The target was a DUF2188 domain-containing protein from Xanthomonadaceae, possibly a single domain of it.

Target sequence: MQQRLMFTIVSARSGWQLYEGDQGRLWFASRNDAMETADLMAMSLHENHGIPTAVVMDMAGRESVMLICHG

Its site combined a helical face with neighboring strands, placing hydrophobic side chains between mostly acidic and polar edges. An 85-residue minibinder engaged it through helices 3 and 4.

Starting binder sequence: LDRKALRKAMRALQKAVKKFGLEKDAKKLFKAIRKAIAAPKASQKKLLKVIKHGKKVIKKAKGKARSEVREELGEYLQVHADQIN

In silico complex, binder last:
């Protein structure tokens, strides 16, 4: 069973934390930097390894918005 | 720091850049990557510099070149980020 790997950006401490699945990876001051980096990593995993991925924005724990889907 | 894995990812990106004639445009990108590989520890600061210069190369690339450079840059970013803890 193949699961979609989520790259989630979450507002945290006046910036944006990137998660790969459950794992905190990087923190960014800029939302655009977090989003662009998440997309590069998610796209690469799909293109190079066949993993379905997505970039998701968490709206302060209230809801999640799927921004980009690969595969 | 797994320098072998980082060098492998760097070489794959170099190959894509060379394949499409983007070597001149990627000088700062590979300078940033070599500095990251030479550092005692993986750091987000160096990764952000790689991202910055990688985006500039992507802007110059067109069609298939852009697609392949993005793929290999993303792989480098994944390998580098895996080592930041």
């Amino acid at each position: 069973m193949q699961q979609r790997l989520m790259f989630t950006i979450v507002s945290a401490r006046s910036g944006w934390q990137l998660y790969e699945g459950d794992q905190g990876r990087l923190w960014f001051a800029s939302r655009n930097d977090a989003m662009e980096t998440a997309d590069l990593m998610a796209m690469s995993l799909h293109e190079n390894h066949g993993i379905p991925t997505a970039v998701v924005m968490d709206m302060a724990g209230r809801e999640s918005v799927m921004l980009i889907c690969h595969g | 720091l797994d320098r072998k894995a980082l060098r492998k990812a760097m070489r794959a990106l170099q190959k894509a850049v060379k394949k499409f004639g983007l070597e001149k445009d990627a000088k700062k990108l590979f300078k940033a990557i070599r500095k990251a590989i030479a550092a005692p520890k993986a750091s987000q600061k160096k990764l952000l510099k790689v991202i910055k210069h990688g985006k500039k190369v992507i802007k110059k690339a067109k069609g298939k070149a852009r697609s392949e450079v993005r793929e290999e840059l993303g792989e480098y970013l994944q390998v580098h980020a895996d080592q930041i803890n």

Binder helix 3 lay against target Leu26 and Phe28 and reached Asp33 and Glu36. Helix 4 covered target Leu40 and Met41 and extended to Glu20 and Arg25. The binding effects described here were predicted from computed structures, and nothing was measured. Each candidate was made from and compared with the reference, the best design up to that point.

## Candidate 1

Gly74→Pro with Asp82→Val was computed to be strongly unfavorable. Binder Gly74 had grazed target Leu40, Met41 and Ser44, and Asp82 had formed a salt bridge with target Arg25, but the mutant could not be placed reliably. Proline probably disrupted helix 4, although neither mutation was tested alone.

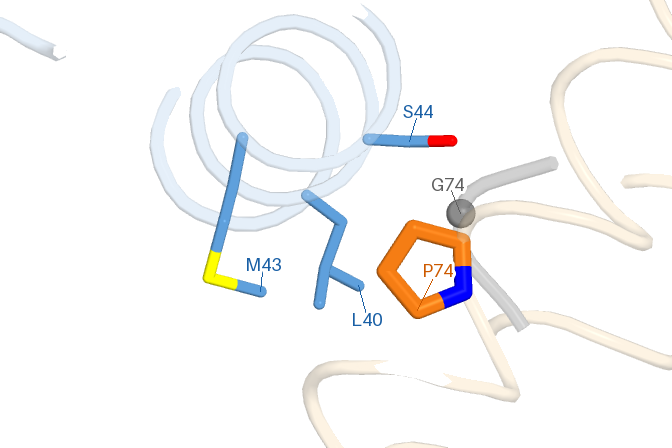
Gly74→Pro, with the old side chain in gray, the new one in orange, and target Leu40, Met43 and Ser44 in blue. Here and below, any dashes link polar atoms that lie close in one sampled model; the discussion ignores those that don't recur across predictions.

## Candidate 2

Together, Glu71→Gln and Glu72→Lys were computed to be neutral. Gln71 removed a negative charge near target Glu47 and kept the backbone hydrogen bond to target Ser44. Position 72, previously without a lasting contact, only brushed target Asn48. Relieving the repulsion was apparently insufficient in this pairing.

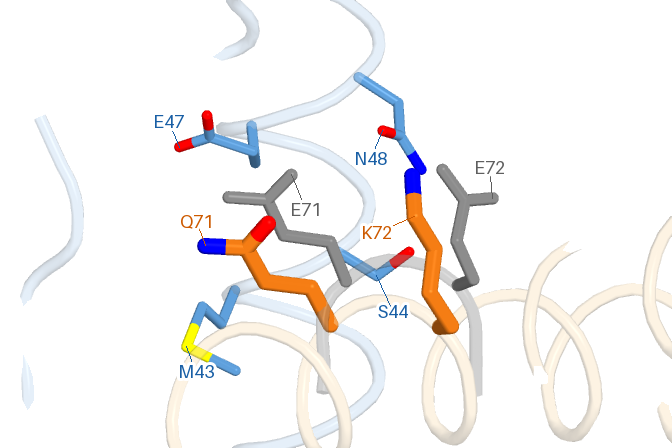
Glu71→Gln and Glu72→Lys beside target Met43, Ser44, Glu47 and Asn48.

## Candidate 3

Glu71→Tyr with Gln78→Ile made no appreciable computed difference, so the start remained the reference. Tyr71 packed against target Glu47 and Asn48, exchanging its backbone hydrogen bond to Ser44 for a bond to Asn48. Ile78 retained target Met41 and added Ser44 and Leu45. Gains and losses may have cancelled.

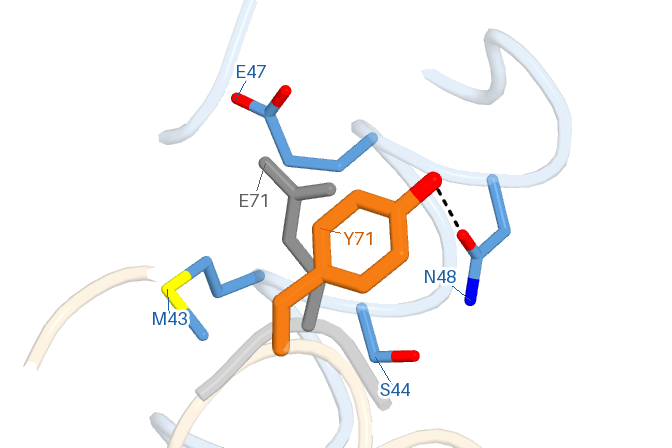
Glu71→Tyr with target Met43, Ser44, Glu47 and Asn48.

## Candidate 4

Asp82→Arg was computed to be strongly favorable and entered the reference. Near the end of helix 4, the aspartate had paired with target Arg25 while sitting close to the like charge of Glu20. Arginine reversed this arrangement, forming a salt bridge with Glu20 and packing against both residues. These gains presumably outweighed its repulsion from Arg25.

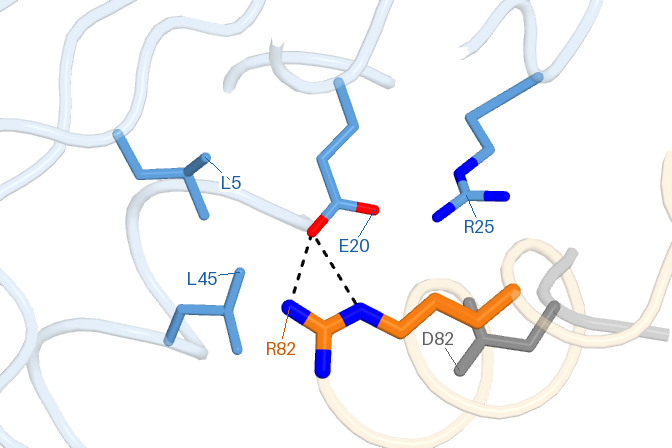
Asp82→Arg among target Leu5, Glu20, Arg25 and Leu45.

## Candidate 5

In helix 3, Leu47→Met was computed to be unfavorable. Both side chains rested on target Leu26, so the contacts did not explain the result. The more flexible methionine may have been costlier to hold in place.

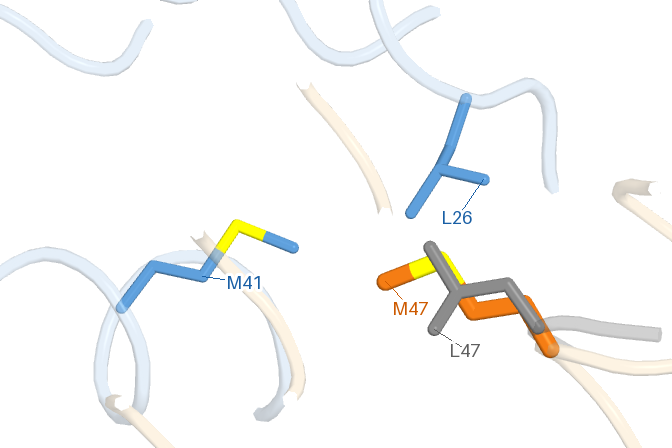
Leu47→Met near target Leu26 and Met41.

## Candidate 6

The combination of Glu71→Arg and Gln78→Leu was computed to be favorable, and both were carried forward. Arg71 removed the like charge beside target Glu47 and extended its packing to Asn48. Leu78 replaced a polar amide against target Met41 and Leu45 and also reached Phe7. Better charge matching, better hydrophobic burial or both could have been responsible.

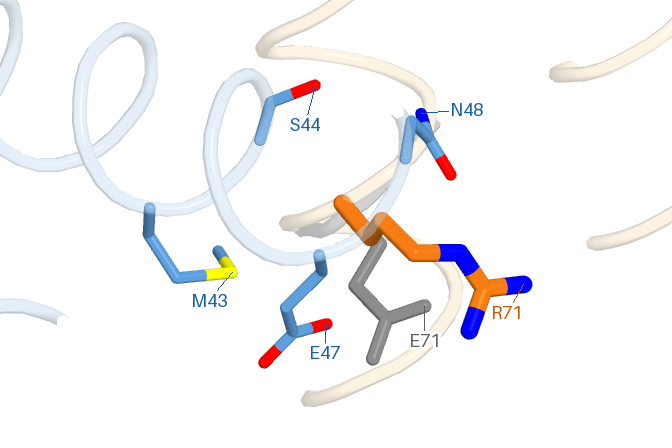
Glu71→Arg alongside target Met43, Ser44, Glu47 and Asn48.

## Candidate 7

The computed effect of Gln44→Glu with Lys55→Arg was neutral, and neither was retained. Glu44 preserved the packing on target Leu26 and the hydrogen bond to the Trp27 backbone. Arg55, like lysine, formed salt bridges with target Asp33 and Glu36, suggesting that either cation suited this acidic patch.

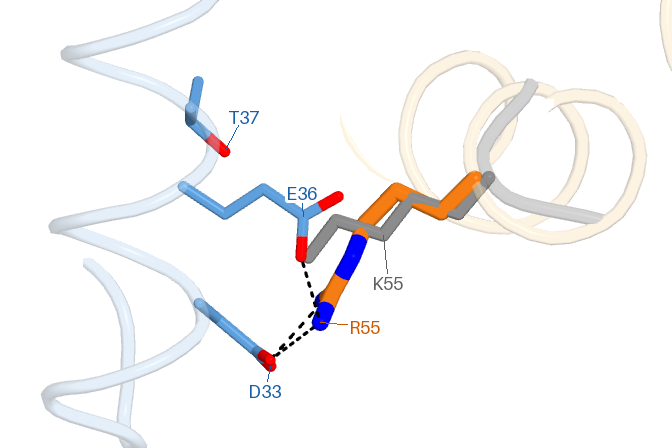
Lys55→Arg with target Asp33, Glu36 and Thr37.

## Candidate 8

Leu78→Pro was computed to be highly unfavorable. Leucine had contacted target Phe7, Met41 and Leu45, whereas proline reached only Met41. Beyond this lost packing, proline lacks the amide hydrogen needed for helical hydrogen bonding and probably distorted helix 4.

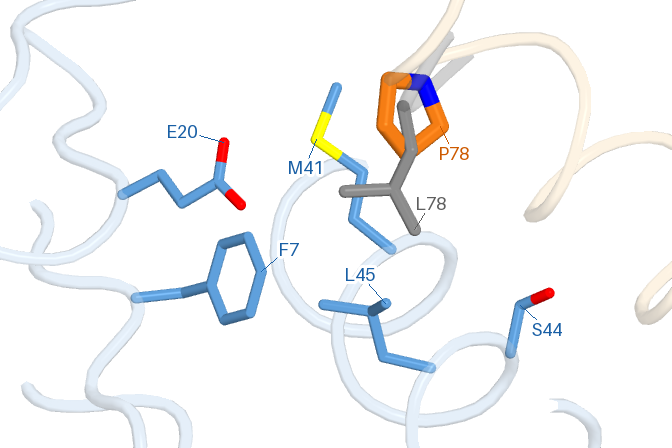
Leu78→Pro amid target Phe7, Glu20, Met41, Ser44 and Leu45.

## Candidate 9

Pairing Gln44→Tyr with Arg70→Tyr was computed to be unfavorable. Tyr44 maintained the contacts with target Leu26 and Trp27. Tyr70 packed more broadly on the target helix, but an ordinary hydrogen bond replaced the salt bridge to target Asp39. Losing that charge pair was a plausible cause, though it was not isolated.

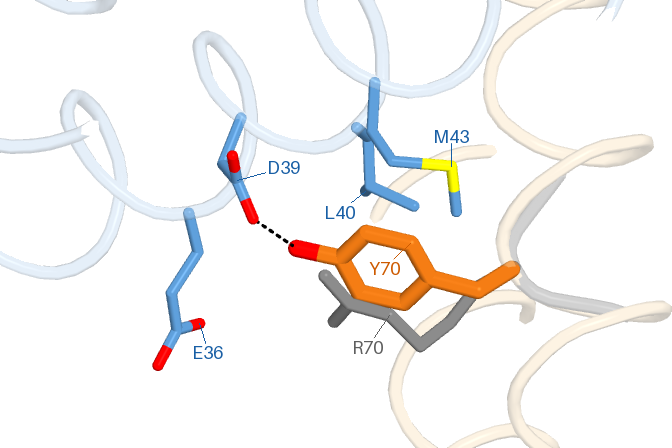
Arg70→Tyr beside target Glu36, Asp39, Leu40 and Met43.

## Candidate 10

Gln44→Val left predicted binding essentially unchanged. Valine gave up the hydrogen bond to the backbone of target Trp27 and only skimmed Leu26, implying that the glutamine's contacts contributed little net benefit.

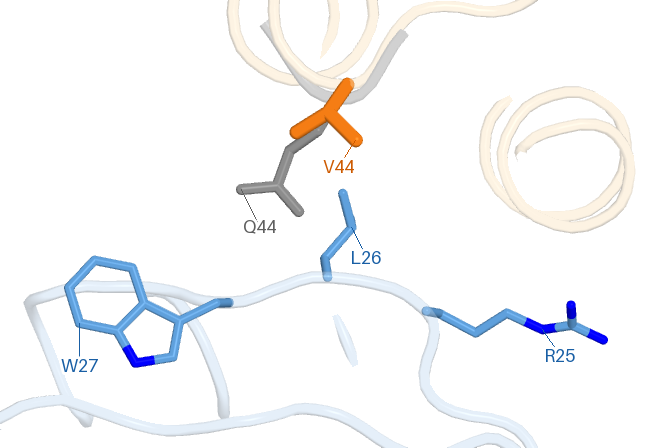
Gln44→Val near target Arg25, Leu26 and Trp27.

## Candidate 11

A large unfavorable effect was computed for Leu47→Tyr with Lys55→Asp. Tyr47 still lay on target Leu26, but Asp55 lost the salt bridges to target Asp33 and Glu36 and placed a negative charge near the latter. Charge reversal was the likelier explanation, although the bulkier tyrosine may have contributed.

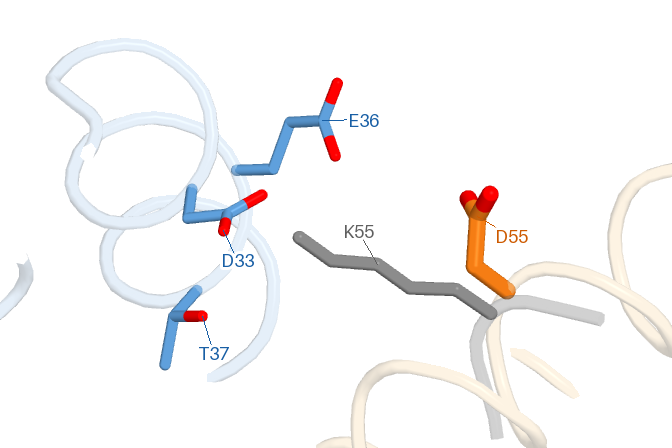
Lys55→Asp with target Asp33, Glu36 and Thr37.

## Candidate 12

Glu75→His was computed to be neutral. Histidine kept the backbone hydrogen bond to target Ser44 but lost the glutamate's bonds to target Asn48 and His49. Such polar contacts compete with water, which may have limited their value.

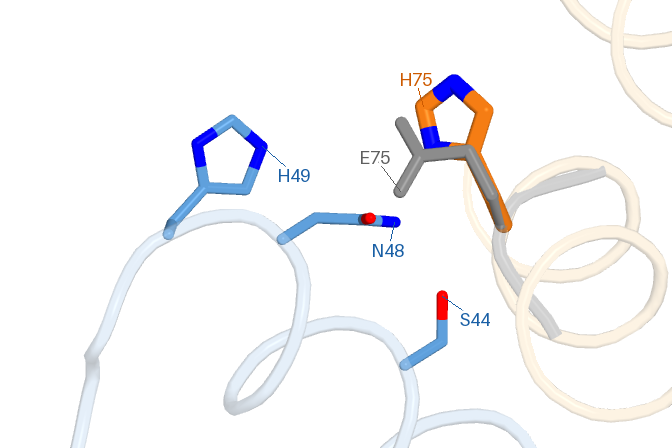
Glu75→His beside target Ser44, Asn48 and His49.

## Candidate 13

For Glu75→Asn, the computed effect was negligible, and the reference kept glutamate. Again only the backbone bond to target Ser44 survived, supporting the inference that the bonds to Asn48 and His49 were dispensable.

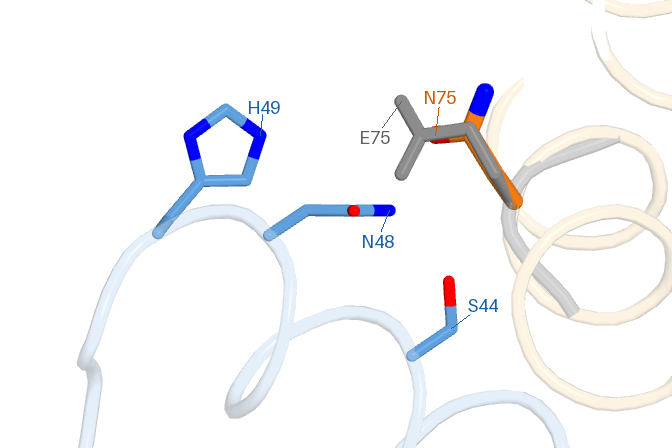
Glu75→Asn beside target Ser44, Asn48 and His49.

## Candidate 14

Leu78→Val was computed to be neither favorable nor unfavorable. The shorter valine no longer reached target Phe7 but still packed against Met41 and Leu45. Contact with Phe7 therefore appeared optional, and its loss was unlikely to explain the proline result.

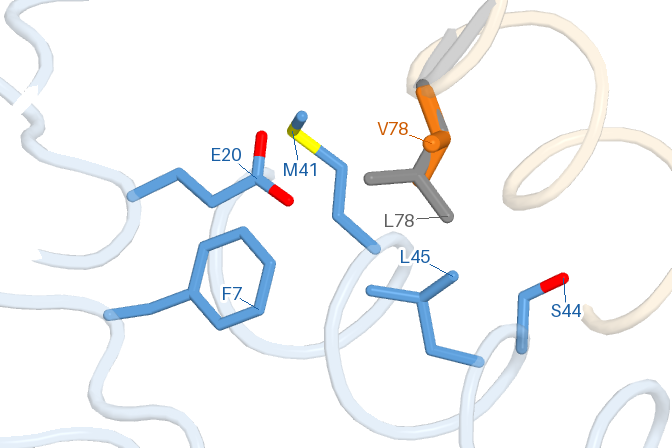
Leu78→Val amid target Phe7, Glu20, Met41, Ser44 and Leu45.

## Candidate 15

With Arg71→Lys, predicted binding stayed level with the reference. Lysine reproduced the packing on target Met43, Glu47 and Asn48 and the backbone bond to Ser44, so the two long, positive side chains seemed interchangeable.

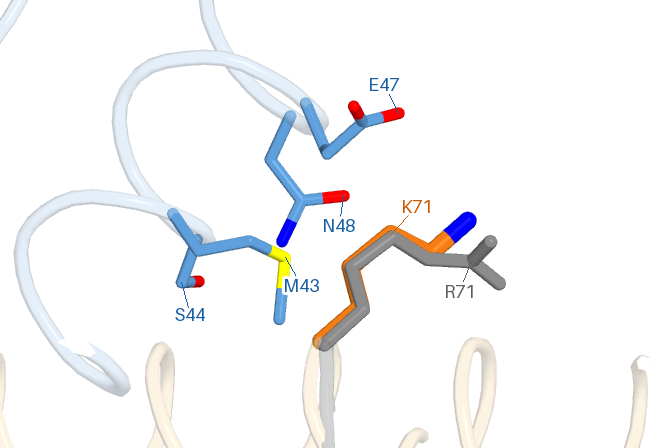
Arg71→Lys with target Met43, Ser44, Glu47 and Asn48.

## Candidate 16

Glu75→Leu combined with Leu78→Phe was computed to be unfavorable. Leu75 lost the hydrogen bonds to target Asn48 and His49, while Phe78 kept the leucine's partners and also met target Glu20. Binder Leu77 and Ala81 lost contact with target Leu40 and Arg25, respectively. Because histidine and asparagine had shed the same hydrogen bonds without penalty, crowding by the ring or a nonpolar residue at the polar edge seemed the more likely cause.

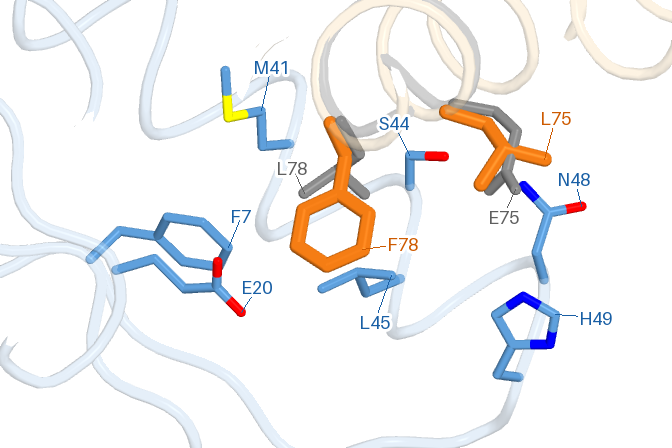
Leu78→Phe and Glu75→Leu with target Phe7, Glu20, Met41, Leu45, Asn48 and His49.

## Final design and target preferences

Candidate 6 was the best overall, carrying Glu71→Arg, Gln78→Leu and Asp82→Arg. It was computed to be far more favorable than the start, with a confidently predicted interface.

Final binder sequence: LDRKALRKAMRALQKAVKKFGLEKDAKKLFKAIRKAIAAPKASQKKLLKVIKHGKKVIKKAKGKARSEVRRELGEYLLVHARQIN

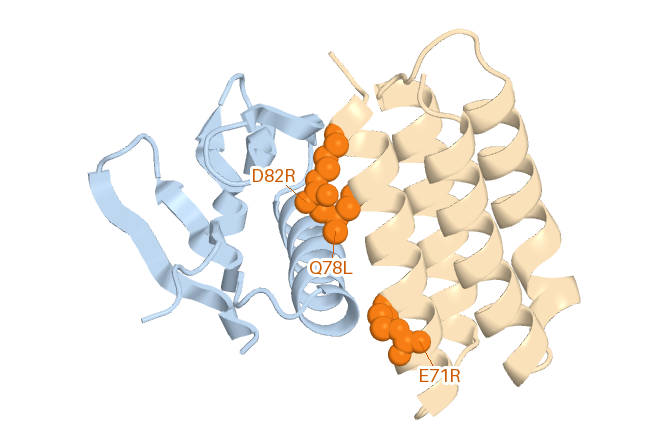
The final complex, with the target in pale blue, the binder in pale orange and side chains that differ from the start as orange spheres.

The predictions favored a hydrophobic center flanked by positive side chains facing the target's acids. The clearest case was binder Arg82 against target Glu20. Evidence drawn mainly from paired mutations also supported lysine or arginine at 55 for target Asp33 and Glu36, arginine at 70 for Asp39, and arginine or lysine at 71 near Glu47.

For packing, they favored leucine at binder position 47 against target Leu26, and a moderately sized aliphatic residue, leucine or valine, at 78 against target Met41 and Leu45. Binder Leu48, Ile51 and Leu77 added hydrophobic contacts but were never varied, while positions 44 and 75 tolerated the loss of side-chain hydrogen bonds.

The predictions argued against proline in helix 4, methionine at 47 and aspartate at 82. Less certainly, because each came with a second mutation, they also disfavored aspartate at 55, leucine at 75 and aromatic rings at 47, 70 or 78.